# Fitting a nanobody to a Lysobacter DUF4189 protein

A tyrosine on one of the target's strands stands out at this site, because all three binding loops of the starting nanobody, CDR1, CDR2 and CDR3, touch it. The target is a DUF4189 domain-containing protein from Lysobacter.

Target sequence: MRVVAWRWPLALALAGACVPAPARAEGVCPPGMLPYRTGNEQACAPAPPNYYPEPAPPREVWGSRWGAVALDGPRGAIGTAHGAASKRQARREAVEDCRAQGGRDCRLQIDYRNQCVAIAVSDSHVHVRPSELKEDAVEHALRECGERGEAHCRSYYAACSLPVRVR

Starting nanobody: QVQLAESGGGLVQPGGSLRLSCSASGGISDFLYQGWYRQAPGKQRELVASIFDVLGGLTNYADSVKGRFTISRDNVEKRVYLEMNNLKPEDTAVYYCNAKKSADSYWGQGTQVTVSS

The two are predicted to dock like this:
């Protein structure tokens, strides 16, 4: 899968380095110029005054993505889903994953939309924390574990369910 | 790149024993979850045994293998074992090793276990 336009990295890349799109991309002429053919090659020339351009391309449409976490605490089964197209799908997948790990009383702990989640574990507890950024979710989960004074806090899982361009 | 490899499968008579081994390559040492799954012809893949090295060291077994199979882990060698005793014809399947790291799940190629006289 090609890198999907993740808002943060694309925004930073555009702001920090103005690297043009590859030459074979459609619509390669700079603003104010129009494509024309010379021989078998395409080139750009200035637009005439009062030029009425082709209709603008459709604006981007983004679909929400969902994730979920389900847990059977006594059995230590932790089911997860991320990147699902609906809340229902995310919940179902997380419970199914929990059961596939041997869970028998899998209970939904969280569902989330268009953000990230992390799971920290200790010798005794599971900590599930969402956040806008994966790194923050991990930090929050580990901090919750550490503030409770639990033994052997470790990161177990981190994932994001971020919007996907659907058009 | 993590790769899992199973070994120890084979043909055995009913009542016999086998020990499956799963190793991980690629230098990843912090898997907290490993499982053994099996798939018989025409059936869906099912959990056989799992080990979760946190929450006090939890294991789970399918009801059909409890008391006969034992999962264990060697954290130094990064191997997971499935000791299978008192094998029955219904244990015949391809056995797969599974390990999870964060959102990623890794599977081996499978090893055939056949129990027949």
């Amino acid at each position: 899968m090609r890198v999907v336009a993740w808002r943060w990295p694309l925004a930073l890349a555009l702001a920090g380095a103005c690297v043009p799109a590859p030459a074979r991309a459609e619509g390669v002429c700079p603003p104010g110029m129009l494509p024309y053919r010379t021989g078998n090659e395409q080139a750009c020339a200035p637009a005439p005054p009062n030029y009425y351009p082709e209709p603008a391309p459709p604006r981007e449409v983004w679909g929400s993505r969902w994730g979920a976490v389900a847990l059977d605490g006594p059995r230590g089964a932790i089911g997860t889903a991320h990147g699902a197209a609906s809340k229902r799908q995310a919940r179902r997948e997380a419970v199914e994953d929990c059961r596939a790990q041997g869970g028998r009383d899998c209970r939904l702990q969280i569902d989330y939309r268009n953000q990230c989640v992390a799971i920290a574990v200790s010798d005794s507890h599971v900590h599930v924390r969402p956040s806008e950024l994966k790194e923050d979710a991990v930090e929050h989960a580990l901090r919750e574990c550490g503030e409770r004074g639990e033994a052997h806090c470790r990161s177990y899982y981190a994932a994001c369910s971020l919007p996907v361009r659907v058009r | 790149q993590v790769q899992l490899a199973e070994s120890g499968g084979g043909l055995v008579q009913p009542g016999g024993s086998l020990r499956l081994s799963c190793s991980a390559s690629g230098g990843i040492s912090d898997f907290l979850y490993q499982g053994w799954y099996r798939q018989a012809p025409g059936k869906q893949r099912e959990l056989v045994a799992s080990i979760f090295d946190v929450l006090g060291g939890l294991t789970n077994y399918a009801d059909s293998v409890k008391g006969r199979f034992t999962i264990s882990r060697d954290n130094v060698e990064k191997r997971v074992y499935l000791e299978m005793n008192n094998l029955k014809p219904e244990d015949t399947a391809v056995y797969y090793c599974n390990a999870k790291k964060s959102a990623d799940s890794y599977w081996g190629q499978g090893t055939q276990v056949t129990v027949s006289s």

All structures and binding effects here come from computation, not experiment. Residues are numbered sequentially along each chain, without an antibody numbering scheme. Each trial alters the running best, initially the starting nanobody, and is compared with it.

## Trial 1

Problem: What does Leu55Gly + Lys100Ile, in CDR2 and CDR3, do?

Solution: Predicted affinity decreases sharply, and no reliable pose emerges. Leu55 lies against target Ser124, His125 and Val126, while Lys100 forms a salt bridge with target Asp97. Glycine gives up the side chain and isoleucine the charge, so either could be responsible.

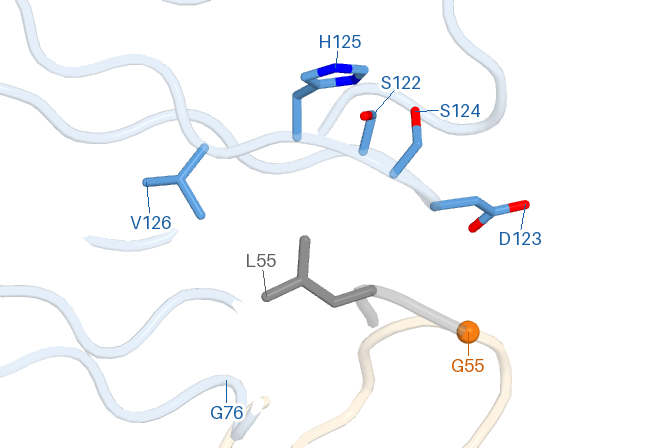
Leu55Gly overlaid on the earlier pose near target Ser122 to Val126, with the old side chain gray, the new residue orange and the target's residues blue. Each close-up shows one of several predicted models, with close polar atoms joined by dashes; some don't hold up in repeat predictions, and the text doesn't count them.

## Trial 2

Problem: How does Tyr33Ser + Leu58Trp, in CDR1 and CDR2, fare?

Solution: It is a far poorer predicted binder, with no dependable pose. Tyr33 rests on target Gln101, and Leu58 on target Arg75. Serine may leave a gap, or tryptophan may crowd its neighbors.

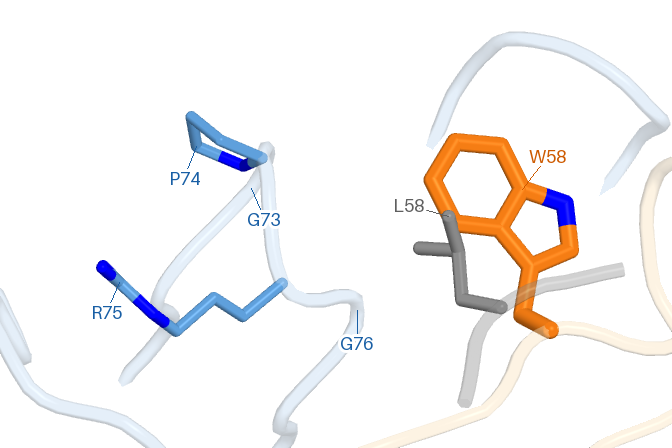
Leu58Trp overlaid on the earlier pose beside target Gly73 to Gly76.

## Trial 3

Problem: What follows from Leu55Phe in CDR2?

Solution: Predicted affinity increases, and Phe55 joins the running best. It keeps leucine's packing and the backbone hydrogen bond to target Ser122, and also reaches target Gly76 and Asp123. The broader ring probably covers this patch more fully, outweighing a lost hydrogen bond from binder Ser50 to target Gln101.

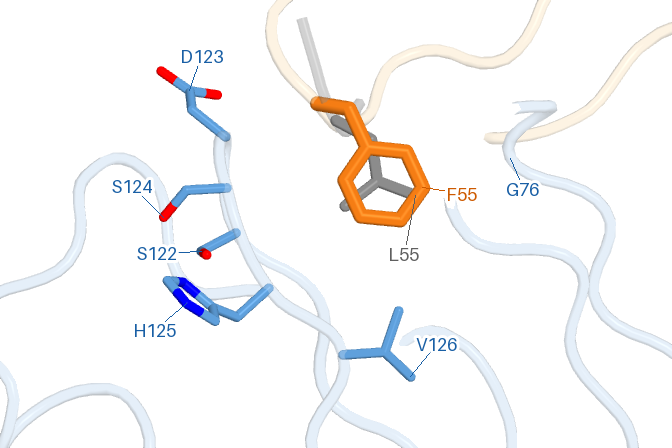
Leu55Phe with target Gly76 and Ser122 to Val126.

## Trial 4

Problem: What is the effect of Ser102Trp in CDR3?

Solution: Predicted affinity decreases steeply. Ser102 pairs backbone to backbone with target Tyr156 and hydrogen-bonds to the backbone of target Ala158. The variant cannot be placed with confidence, perhaps because tryptophan is too bulky to sit so near the strand.

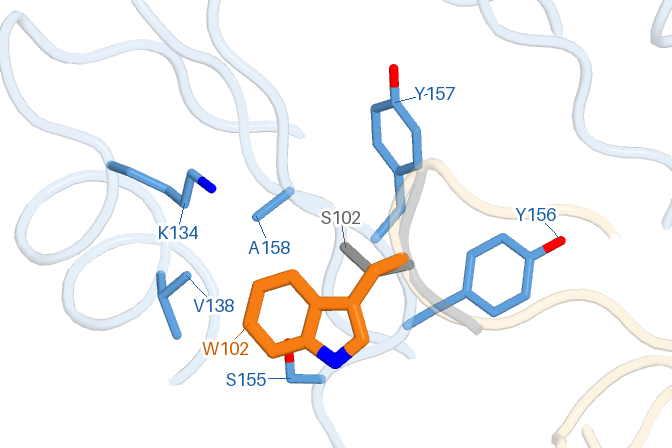
Ser102Trp with target Lys134, Val138 and Ser155 to Ala158.

## Trial 5

Problem: How does Asp53Asn in CDR2 compare?

Solution: The variant is a poorer predicted binder. Asp53 holds target Arg154 through a salt bridge and a backbone hydrogen bond, whereas neutral asparagine only grazes it. Binder Ser50 regains its bond, but Phe55 loses its bond to target Ser122, suggesting that aspartate helps position the loop.

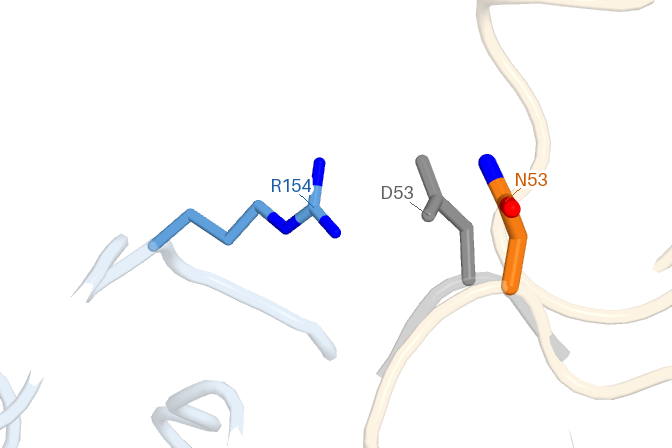
Asp53Asn beside target Arg154.

## Trial 6

Problem: What happens with Asp53Tyr + Phe55Asn, both in CDR2?

Solution: Predicted affinity decreases greatly, leaving no trustworthy pose. The pair removes both the charge facing target Arg154 and the ring covering target Asp123 to Val126, and their effects cannot be separated.

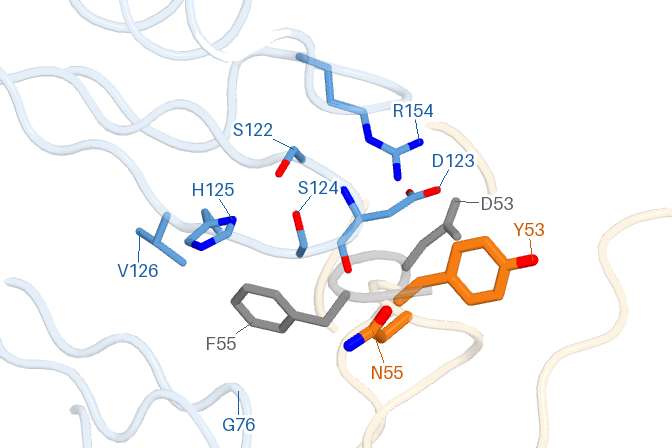
Asp53Tyr + Phe55Asn with target Gly76, Ser122 to Val126 and Arg154.

## Trial 7

Problem: Where does Leu58His + Lys100Arg, in CDR2 and CDR3, lead?

Solution: This is a better predicted binder, and both substitutions carry forward. Leu58 by now touches only target Gly76, and histidine adds target Arg75. Arg100 preserves the salt bridge to target Asp97 and also leans on target Gln101, while binder Phe55 trades target Asp123 for Gly73. Both new side chains plausibly suit these polar helices, but neither earns the credit alone.

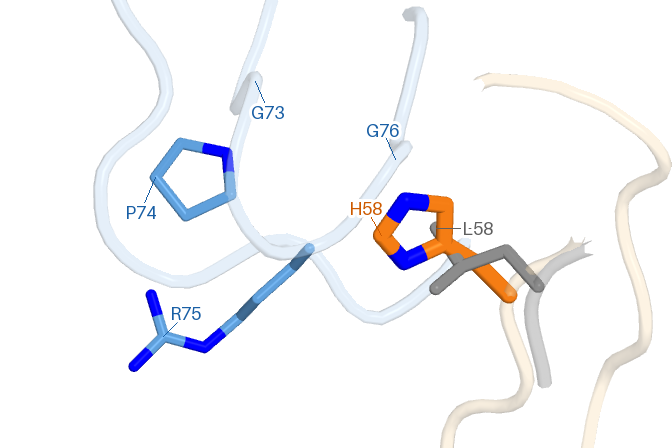
Leu58His beside target Gly73 to Gly76.

## Trial 8

Problem: What does Leu32Asn in CDR1 do?

Solution: Predicted affinity decreases sharply. Leucine lies against target Arg154 and Tyr156, while asparagine keeps only Tyr156 and adds a hydrogen bond to its backbone. Binder Phe55 and Gly56 lose their backbone bonds to target Ser122 and Asp123, so leucine's nonpolar bulk may help seat CDR2.

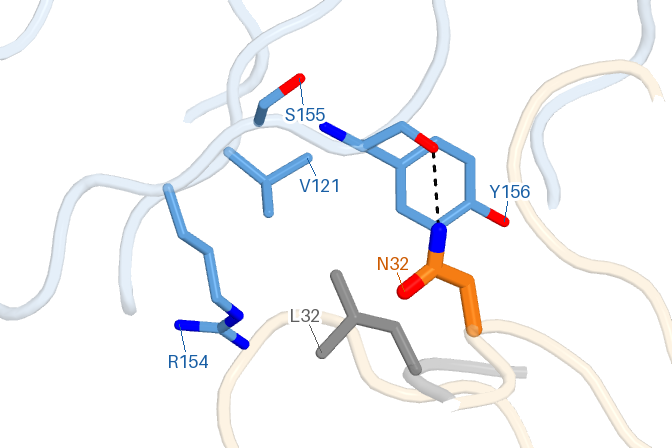
Leu32Asn with target Val121 and Arg154 to Tyr156.

## Trial 9

Problem: How does Val54Phe in CDR2 turn out?

Solution: It makes a poorer predicted binder. Valine touches target Gly76 and Val121, and phenylalanine touches target Val121, Ser122 and Arg154. Binder Gly56 loses its backbone bond to target Asp123, as though the larger side chain displaces the loop.

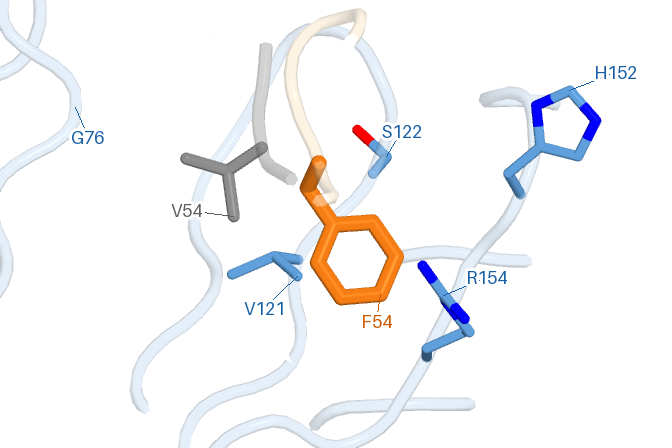
Val54Phe with target Gly76, Val121, Ser122, His152 and Arg154.

## Trial 10

Problem: What comes of Lys101Leu in CDR3?

Solution: Predicted affinity is about the same, and the running best stands. Lysine merely brushes target Tyr156 and leucine makes no lasting contact, so little seems to be at stake.

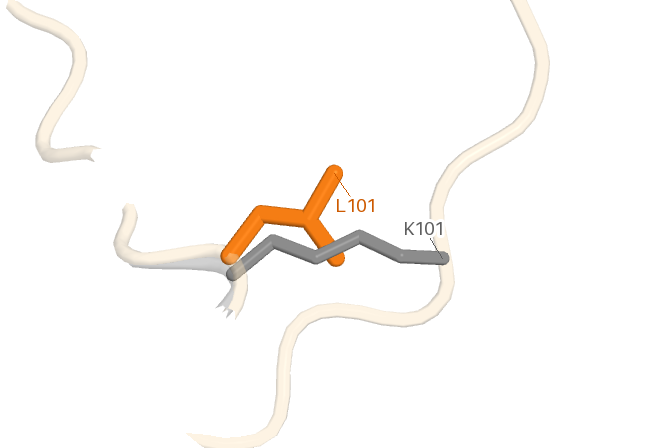
Lys101Leu, with no target residue near enough to draw.

## Trial 11

Problem: What is the effect of His58Lys in CDR2?

Solution: Predicted affinity increases, so Lys58 enters the running best. It retains histidine's contacts with target Arg75 and Gly76 and adds a hydrogen bond to the backbone of target Pro74. Its long, flexible chain probably brings the amine within reach of that carbonyl.

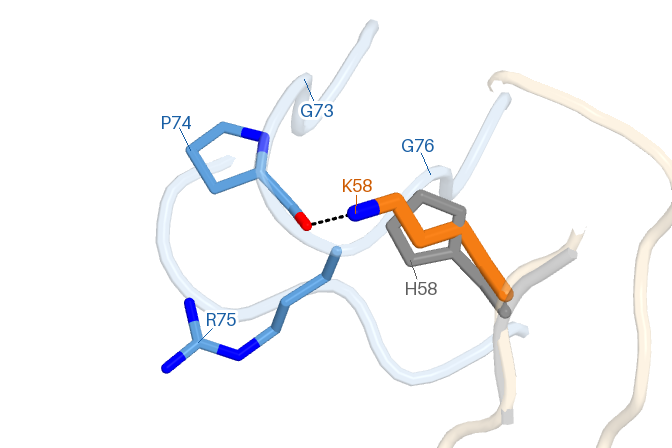
His58Lys beside target Gly73 to Gly76.

## Trial 12

Problem: How does Ala103Thr in CDR3 fare?

Solution: Predicted affinity holds roughly steady, and Ala103 stays. Threonine keeps alanine's contact with target Tyr157 and adds target His82 and Ala159. The contacts do not explain why this brings no gain.

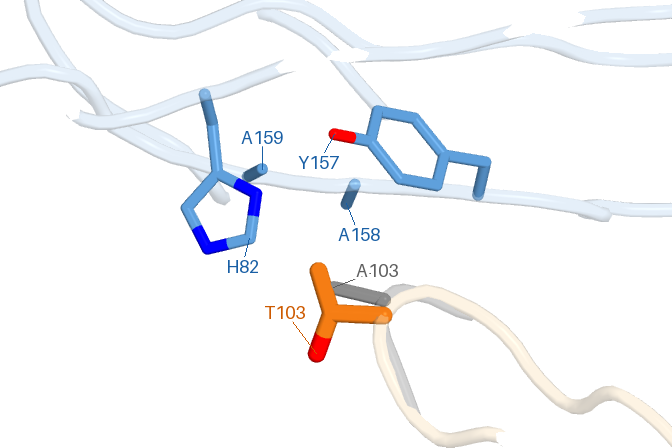
Ala103Thr with target His82 and Tyr157 to Ala159.

## Trial 13

Problem: What follows from Asp53Val in CDR2?

Solution: Predicted affinity decreases. Aspartate's backbone hydrogen bond to target Arg154 disappears, and valine finds no stable partner. As with asparagine, binder Phe55 loses its bond to target Ser122, again suggesting that Asp53 steadies the loop.

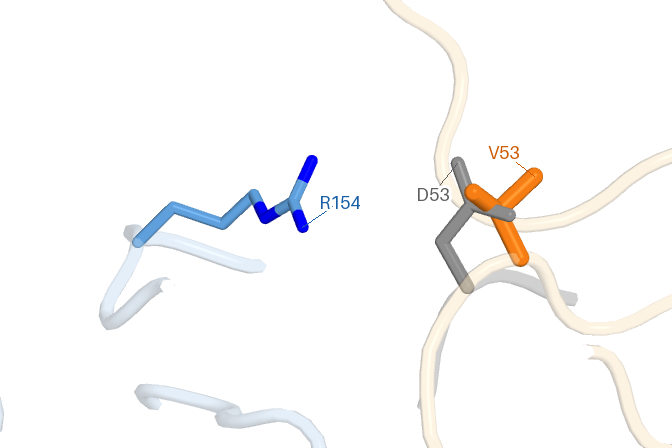
Asp53Val beside target Arg154.

## Trial 14

Problem: What happens with Tyr33Lys + Phe55Pro, in CDR1 and CDR2?

Solution: The result is a much poorer predicted binder. Lys33 replaces packing on target Gln101 with hydrogen bonds to it and to the target's Gly76 backbone. Pro55 gives up all of phenylalanine's contacts and meets only target His152, while binder Tyr37 and Ser50 lose their hydrogen bonds. Proline, rigid and lacking a backbone NH, may distort CDR2, though lysine could share the blame.

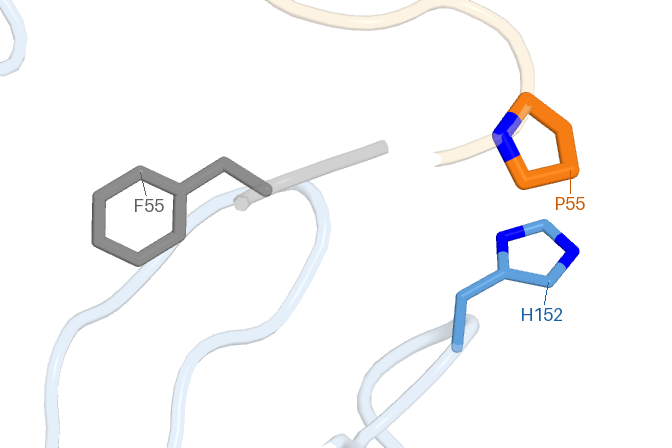
Phe55Pro near target His152, with the old binder overlaid on the new pose.

## Trial 15

Problem: What does Leu32Asn do now that the binder carries Lys58?

Solution: Predicted affinity again decreases, though less steeply. Asparagine once more loses target Arg154 and bonds to the backbone of target Tyr156. This time binder Phe52 shifts from target Ile78 and Tyr156 to Ala77 and Gln101, another hint that Leu32 supports CDR2.

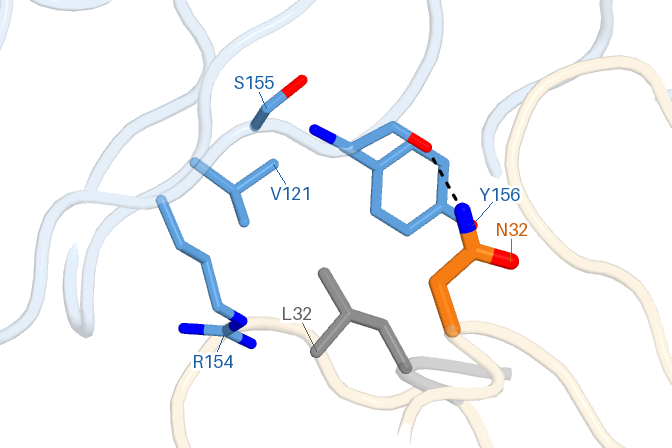
Leu32Asn with target Val121 and Arg154 to Tyr156.

## Trial 16

Problem: How does Ser102Leu in CDR3 compare?

Solution: It is a far poorer predicted binder. Serine's hydrogen bonds vanish, leucine only skims target Tyr156 to Ala158, and binder Ala103 leaves target Tyr157. Together with the tryptophan result, this suggests a need for a small, polar side chain.

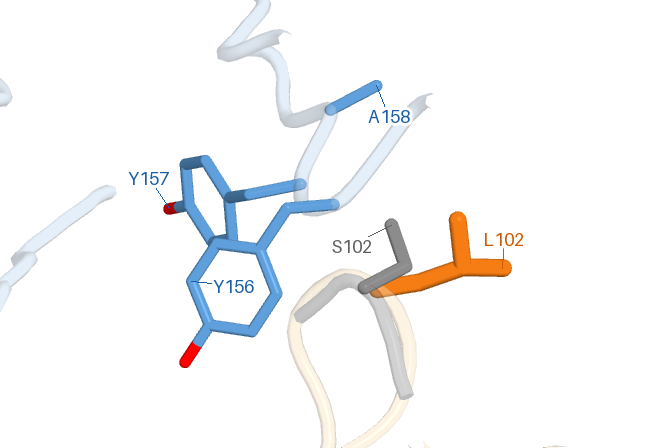
Ser102Leu beside target Tyr156 to Ala158.

## Trial 17

Problem: Where does Leu32Ile + Tyr33Val, both in CDR1, lead?

Solution: Predicted affinity decreases greatly. Ile32 keeps leucine's partners, but Val33 touches target Tyr156 instead of Gln101, which binder Leu47 and Ser50 also release. Losing the tyrosine ring may loosen that cluster, although neither substitution is tested alone.

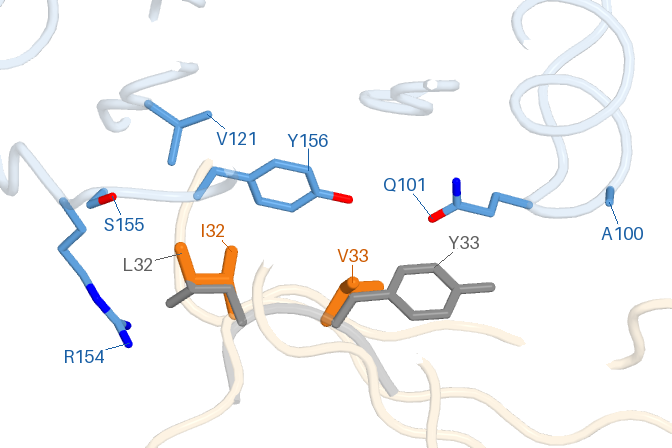
Leu32Ile + Tyr33Val with target Ala100, Gln101, Val121 and Arg154 to Tyr156.

## What this target wants

The overall best design is Leu55Phe + Leu58Lys + Lys100Arg, a far better predicted binder than the start, with a confidently modelled interface.

Final sequence: QVQLAESGGGLVQPGGSLRLSCSASGGISDFLYQGWYRQAPGKQRELVASIFDVFGGKTNYADSVKGRFTISRDNVEKRVYLEMNNLKPEDTAVYYCNARKSADSYWGQGTQVTVSS

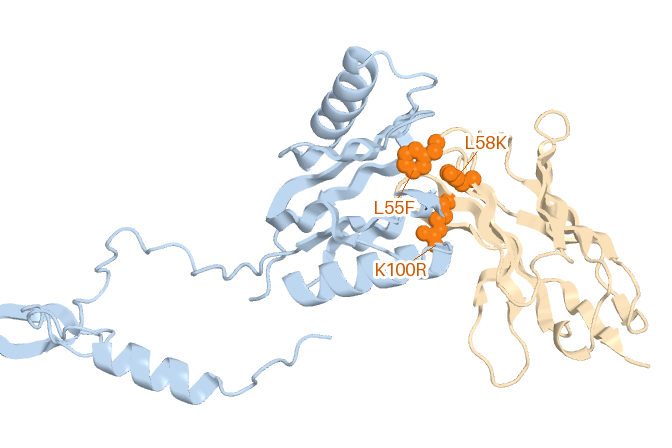
The final complex, with the target pale blue, the binder pale orange and the side chains that differ from the start as orange spheres.

In CDR2, the predictions favor an aromatic ring at binder position 55 over target Ser124 to Val126, a compact side chain at 54, aspartate at 53 facing target Arg154, and a long hydrogen-bond donor at 58 reaching target Pro74. Along the target's Tyr156 strand, they favor nonpolar leucine at binder position 32 and small, polar serine at 102. Near target Asp97 and Gln101, a positive charge at binder position 100 and tyrosine at 33 appear preferred, though that evidence comes only from paired substitutions.

The predictions argue against bulk at binder positions 54 and 102, asparagine at 32 and loss of the acid at 53, while 101 and 103 tolerate the substitutions tried. A new contact seems to offer little if it costs the backbone hydrogen bonds to target Ser122, Asp123 or Tyr156.